A glutamine on a loop of our target, a bacterial tRNA-binding protein, offers an amide that can both give and accept hydrogen bonds. Around it lie a hydrophobic patch and several charged side chains, and this is the surface our nanobody faces.

Here is the target: MTDAVQAEAKPLAEYDDFAKLDIRVGRVVEVQPFPRARNPSYKVAVDLGDLGIRWSSAQITSYAPEDLVGTSVVCICNFAPRNIAGFQSQVLILGARNMEGEVIVLSPRSDVPKGSAVF

And here is the starting nanobody: QVQLQESGGGLVQAGGSLRLSCAASAAIFRIFNMGWYRQAPGKERAAAAAAISGGRTYAADSVKGRFTISRDNAKNTVYLQMNSLKPEDTAVYYCAATFPLASDYEYWGQGTQVTVSS

Computed backbone of the complex, before any changes:
Amino acid sequence: MTDAVQAEAKPLAEYDDFAKLDIRVGRVVEVQPFPRARNPSYKVAVDLGDLGIRWSSAQITSYAPEDLVGTSVVCICNFAPRNIAGFQSQVLILGARNMEGEVIVLSPRSDVPKGSAVF
Amino acid sequence: QVQLQESGGGLVQAGGSLRLSCAASAAIFRIFNMGWYRQAPGKERAAAAAAISGGRTYAADSVKGRFTISRDNAKNTVYLQMNSLKPEDTAVYYCAATFPLASDYEYWGQGTQVTVSS
Repeated sequence: MTDAVQAEAKPLAEYDDFAKLDIRVGRVVEVQPFPRARNPSYKVAVDLGDLGIRWSSAQITSYAPEDLVGTSVVCICNFAPRNIAGFQSQVLILGARNMEGEVIVLSPRSDVPKGSAVF
Repeated sequence: QVQLQESGGGLVQAGGSLRLSCAASAAIFRIFNMGWYRQAPGKERAAAAAAISGGRTYAADSVKGRFTISRDNAKNTVYLQMNSLKPEDTAVYYCAATFPLASDYEYWGQGTQVTVSS
């Protein structure tokens, strides 16, 4: 049996808490190694349509880069950029853990235009 | 708020063993990757010694076969078992939690000194 974490539900939130987040579907267009990162990581470029290409740093090296490029990901786009070892990480790619505990990036079940709003 | 509490550091003779512990909140264990980082005397920054993400572990080449990271989800605790210690393992050891999908979300413990005498 997998030792999946059973977490207590978070406290109730307000719709306004959700509405503050600019969440969009983007297309991965480039994956680069990030050797200066403290943990095995990629720099990931995401095409967000009208917002342009935005970059993220993520510990998702369990994926081969060719398995990421061309796929859709779900991103939070309106956190302040973060400097990571000189790299500006602009968007947060969303994910969940599978039964083995590996991070799996989220994607729409069917294709949607890049830049599509998530609601 | 993320809270990390380290324990287990100290002075040990070369060839000896220590076990470091790092307790974290349940939220940490649901989401973050956990790791042990060390800053040796004279080094500018801490470097990863060992890390655990889900079921996968990583150990730096300099400690492979000697250091083992593990987790106990029931106790929300990550352990670093350090065996066959060498003087070059002397460092401040930090437990850290990193958000896997935005590597810029990091929380660090206060650090615990490990000193290995010859």

We number each chain sequentially, without an antibody scheme. Every structure and every effect on binding here comes from computation, and none has been measured.

That glutamine is target Q59, hydrogen-bonded at the start by binder N33, T98 and the backbone of P100. Binder L101 rests on the hydrophobic patch, while binder R56, D104 and E106 form salt bridges with target E102, R82 and R38, respectively. Each candidate mutates the best binder so far, the incumbent, and is compared with it.

## Candidate 1: P100→D + S103→R

With P100→D + S103→R, both in CDR3, predicted binding is reduced. The proline pairs its backbone with target Q59 and leans on V103, while the serine only grazes target S57 and I84. The mutant has no reliable pose, so we cannot separate the loss of proline's rigidity from the added charges.

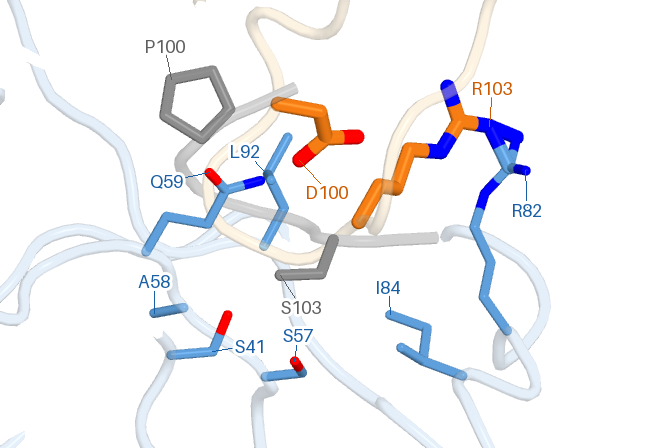
P100→D + S103→R, with old side chains gray, new ones orange, and target residues including S57, Q59 and I84 blue. Each close-up shows one of several predicted models, with close polar atoms joined by dashes; the text counts only contacts that most of the models share.

## Candidate 2: R30→L + L101→E

R30→L + L101→E ranks lower. In CDR1, R30 touches target A7 but sits near the like charge of K10. In CDR3, L101 nestles against target I93, L94, G95 and V103. The new pose is uncertain, though burying a carboxylate in that greasy patch is a plausible cost.

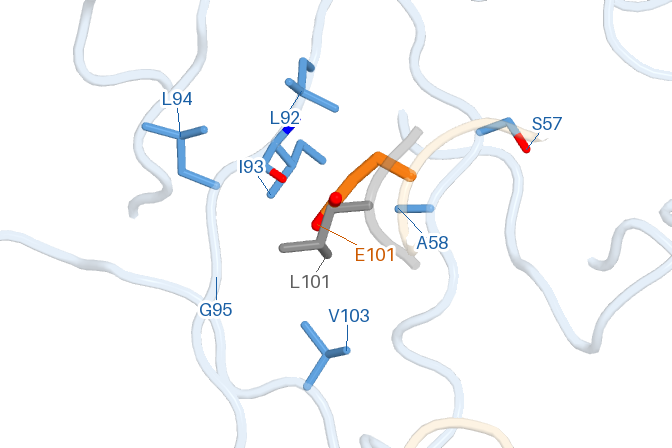
L101→E beside target I93, L94, G95 and V103.

## Candidate 3: F99→T + S103→P

After F99→T + S103→P in CDR3, predicted affinity falls. Threonine removes the ring lying against target L92, and proline replaces a small polar residue with one that constrains the backbone. Without a trustworthy pose, either could be responsible.

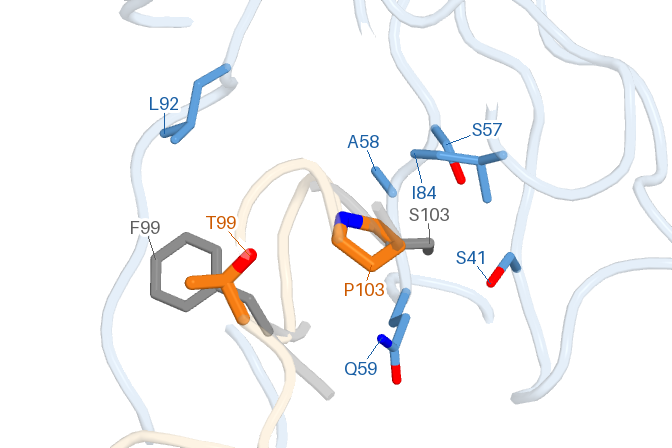
F99→T + S103→P near target S57, Q59, I84 and L92.

## Candidate 4: F32→K + S53→Y

F32→K + S53→Y reduces predicted binding. Both original residues hydrogen-bond to target R97, F32 through its CDR1 backbone and S53 from CDR2. Lysine might repel that arginine, or tyrosine might crowd it, but the mutant cannot be placed well enough to tell.

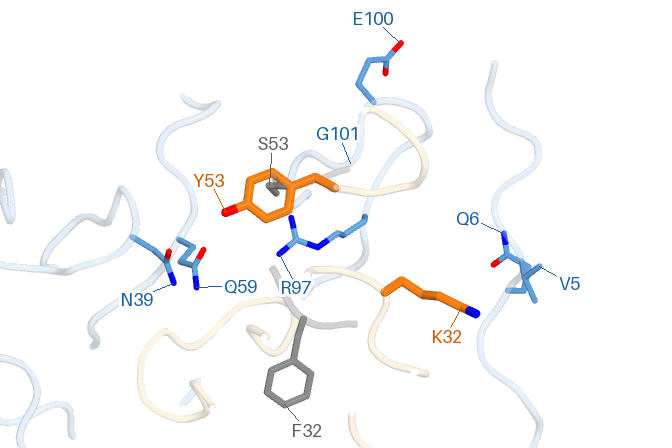
F32→K + S53→Y with target R97, E100 and G101.

## Candidate 5: Y58→W + F99→L

With Y58→W + F99→L, predicted affinity rises, and we have a new incumbent. Neither aromatic at CDR2 position 58 holds a steady contact here. In CDR3, position 99 trades packing against target L92 for a backbone hydrogen bond to Q59.

Binder T98 and S103 gain hydrogen bonds to target N39 and Q59, respectively, although binder Y37 loses its packing on N39. The smaller leucine may let the loop settle, but neither mutation is tested alone.

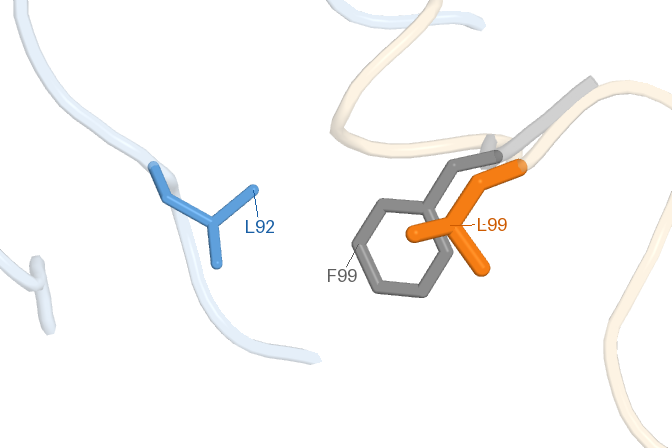
F99→L next to target L92.

## Candidate 6: L101→D + S103→N

L101→D + S103→N ranks far lower. In the incumbent, L101 covers the hydrophobic patch, and S103 bonds to target Q59 and touches I84. No dependable pose emerges, but an acid at binder position 101 again accompanies a loss, which casts suspicion on the aspartate.

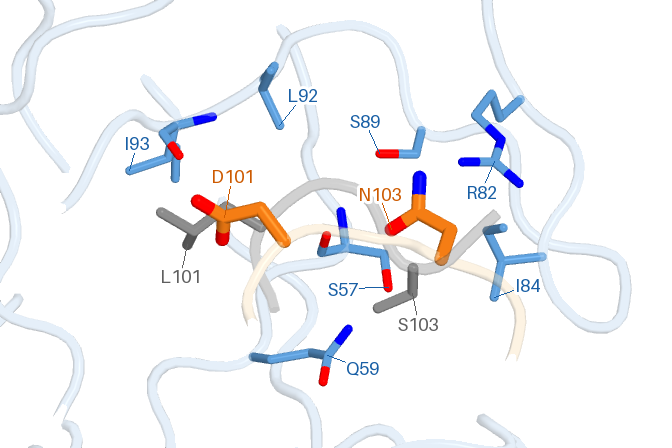
L101→D + S103→N among target Q59, I84, L92 and I93.

## Candidate 7: A27→N + S103→N

For A27→N + S103→N, predicted binding is improved, and both mutations carry forward. In CDR1, N27 merely brushes target V5 and Q6, where alanine had no steady contact. The amide of N103 reaches farther than serine, hydrogen-bonding to target S41, S57 and Q59 and packing along S57 to Q59.

Binder T98 and L99 lose their recently gained bonds, so the new network probably outweighs them. This also points to the aspartate as the trouble in candidate 6.

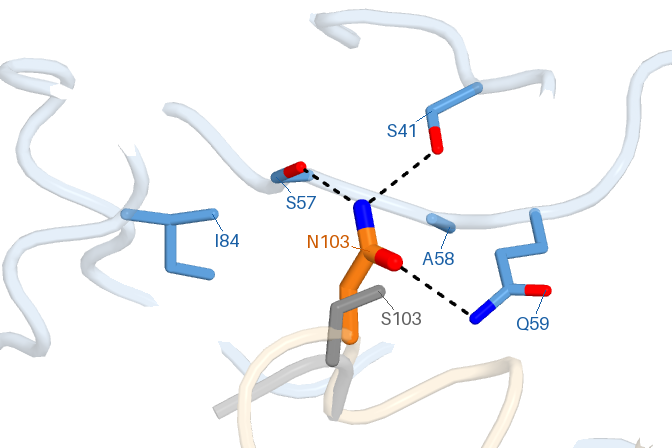
S103→N with target S41, S57, A58, Q59 and I84.

## Candidate 8: N33→Q + P100→F

On making N33→Q + P100→F, we see predicted affinity fall sharply. N33 in CDR1 bridges target Q59 and R97, and P100 fits against target Q59 and V103. Both replacements are larger and may overfill a snug spot, though no reliable pose confirms it.

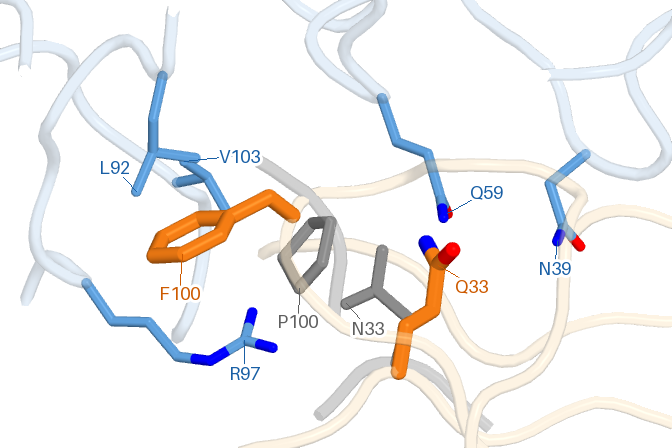
N33→Q + P100→F laid onto the incumbent's pose, with target Q59, R97 and V103.

## Candidate 9: I52→L + T98→E

I52→L + T98→E greatly reduces predicted binding. I52 in CDR2 has no lasting target contact, while T98 in CDR3 hydrogen-bonds to target Q59. One mutation shifts a branch point and the other adds length and charge. With the pose unresolved, the contacts cannot assign blame.

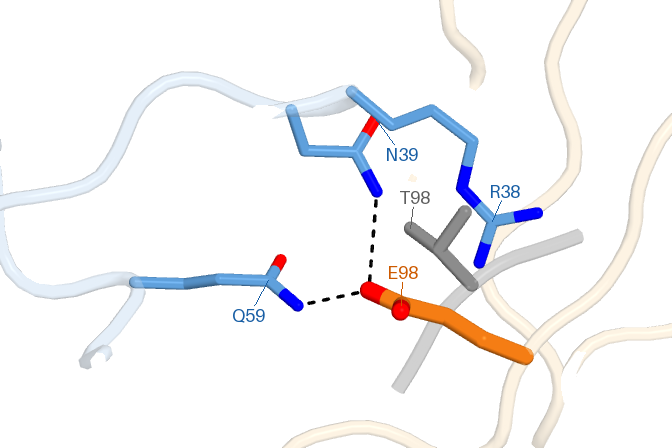
T98→E near target R38, N39 and Q59.

## Candidate 10: N27→A + N103→P

The pair N27→A + N103→P ranks lower. Binder position 27 stays peripheral. Proline packs against target S57 and I84 but lacks asparagine's bonds to S41, S57 and Q59. That is the likeliest cost, although binder R30 and W58 also lose packing while CDR2 gains hydrogen bonds.

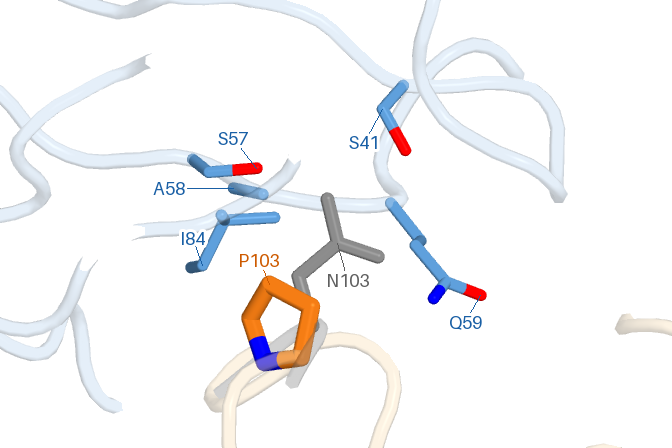
N103→P beside target S41, S57, Q59 and I84.

## Candidate 11: S53→G + R56→Q

In CDR2, S53→G + R56→Q makes predicted affinity fall. Position 53 has only glancing contact before and after. R56, however, lies against target E102 in a salt bridge, and neutral glutamine hardly reaches that residue. New contacts from binder I52 and G54 apparently do not repay the lost charge pair.

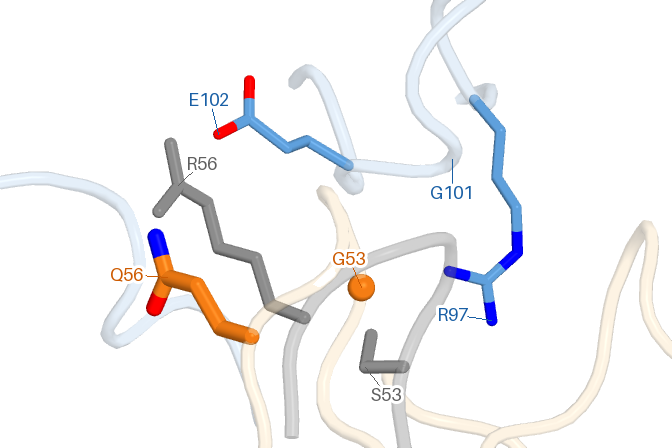
S53→G + R56→Q with target R97, G101 and E102.

## Candidate 12: G55→S + E106→D

G55→S + E106→D leaves predicted binding reduced. D106 in CDR3 gains a salt bridge to target R38, but CDR2 position 55 loses its backbone bond to target E100, and binder N103 stops packing against target S57. Perhaps the CDR2 turn needs glycine's flexibility.

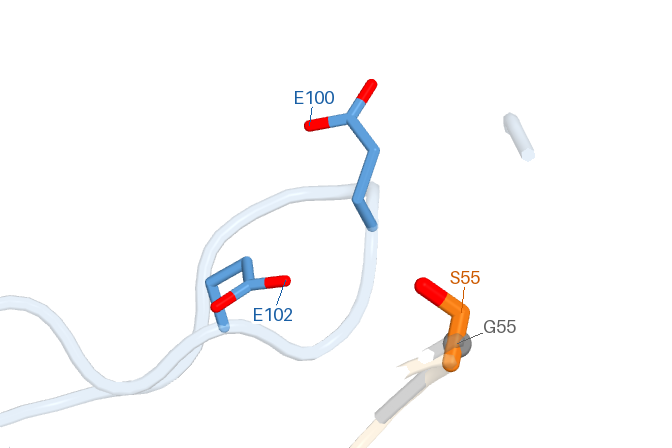
G55→S near target E100 and E102.

## Candidate 13: W58→K + L101→M

Next is W58→K + L101→M, which ranks lower. In this incumbent the tryptophan rests on target P40, which lysine only skims. Methionine stays on the hydrophobic patch, losing target L94 but reaching A58, I60, L92 and I93. The cost could be the missing ring or methionine's greater flexibility.

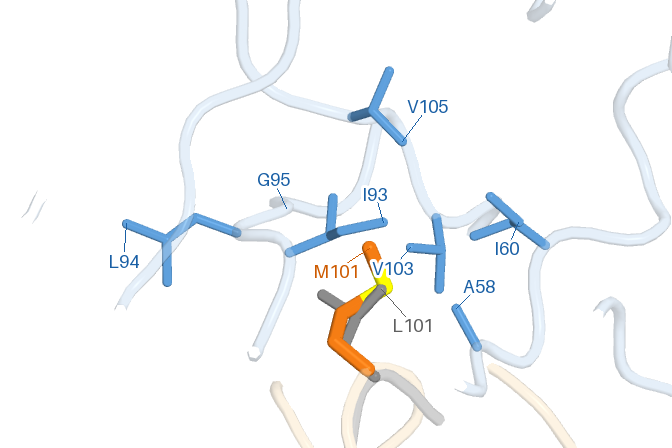
L101→M among target A58, I60, I93, L94 and V103.

## Candidate 14: A102→F + N103→D

With A102→F + N103→D in CDR3, predicted affinity falls. Phenylalanine packs against target F79, R82 and L92, where alanine made little contact. Aspartate abandons the asparagine's hydrogen bonds and pairs with target R82, while binder D104 loses its own bridge there. We seem to sacrifice a network merely to move a salt bridge.

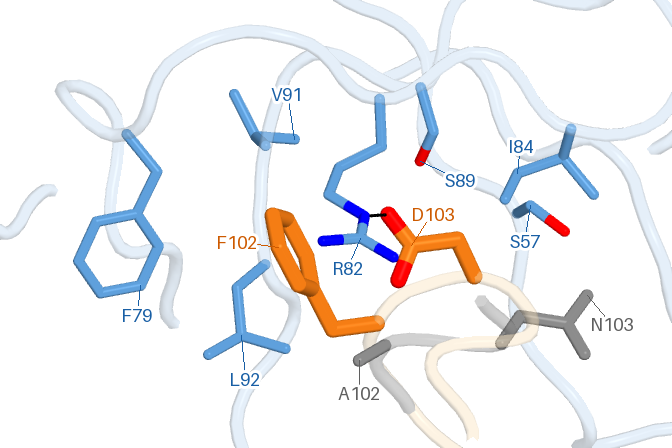
A102→F + N103→D with target F79, R82, I84 and L92.

## Candidate 15: T98→E + Y105→I

T98→E + Y105→I, both in CDR3, greatly improves predicted binding and becomes the incumbent. Glutamate keeps the bond to target Q59, adds one to N39 and forms a salt bridge with R38. Isoleucine gives up tyrosine's hold on target R82. Contacts shift elsewhere too, with framework Y37 moving its hydrogen bond from target N39 to R38.

Recall that candidate 9 puts the same glutamate on the same parent and ranks far lower. Either I52→L does the damage there, or glutamate needs the change at position 105 to fit.

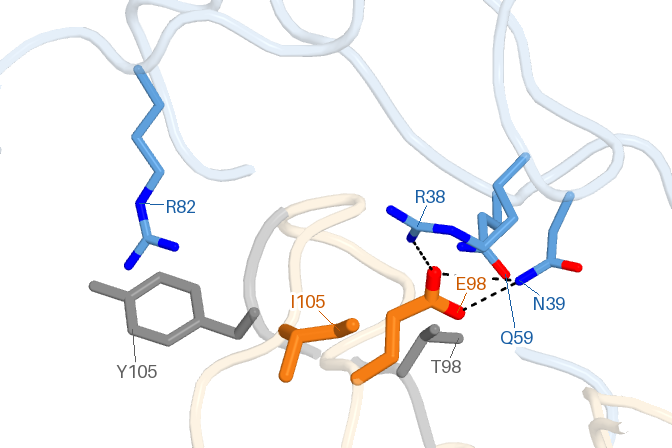
T98→E + Y105→I with target R38, N39, Q59 and R82.

## Candidate 16: A26→V + G54→I

After A26→V + G54→I, predicted affinity falls steeply. CDR1 position 26 has little contact either way. In CDR2, isoleucine touches target E100 but forfeits glycine's backbone bond to G101, and binder N27 and S53 lose hydrogen bonds as well. A branched side chain probably distorts this close approach.

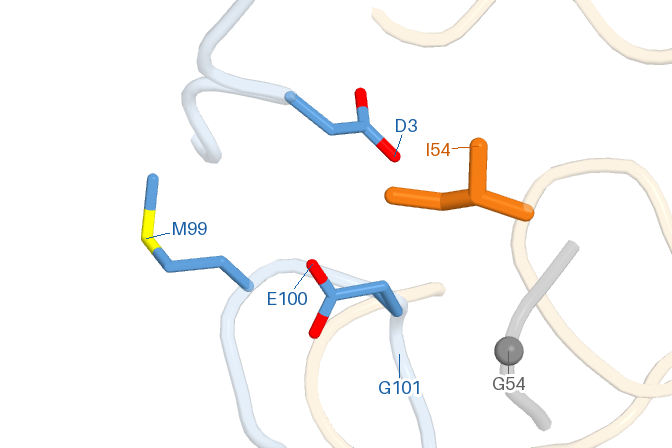
G54→I, with the old binder laid onto the new pose, near target M99, E100 and G101.

## What the predictions favor

The best design overall is candidate 15, which ranks far higher than the start and carries A27→N + Y58→W + T98→E + F99→L + S103→N + Y105→I.

Its sequence is: QVQLQESGGGLVQAGGSLRLSCAASANIFRIFNMGWYRQAPGKERAAAAAAISGGRTWAADSVKGRFTISRDNAKNTVYLQMNSLKPEDTAVYYCAAELPLANDIEYWGQGTQVTVSS

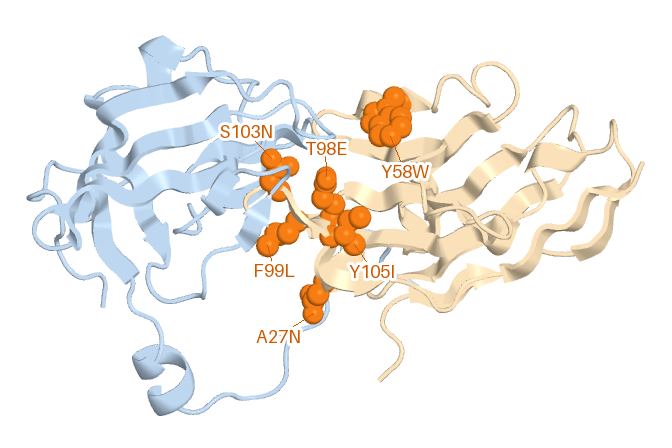
The whole final complex, target pale blue and binder pale orange, with side chains that differ from the start as orange spheres.

So what does this target want? Our mutations come in pairs, so each preference is an inference. The predictions favor surrounding target Q59 with hydrogen-bond partners: binder N33, the backbone of P100, an asparagine at 103 and, at least alongside I105, a glutamate at 98 that also reaches target R38. They favor leucine at binder position 101 for the hydrophobic patch, and complementary charges on the flanks, with binder R56 facing target E102 and binder D104 and E106 facing target R82.

They disfavor acids at binder position 101, charge or proline at 103, and enlarging 33 and 100 together. In CDR2, where backbone meets backbone, they favor leaving positions 54 and 55 as glycine.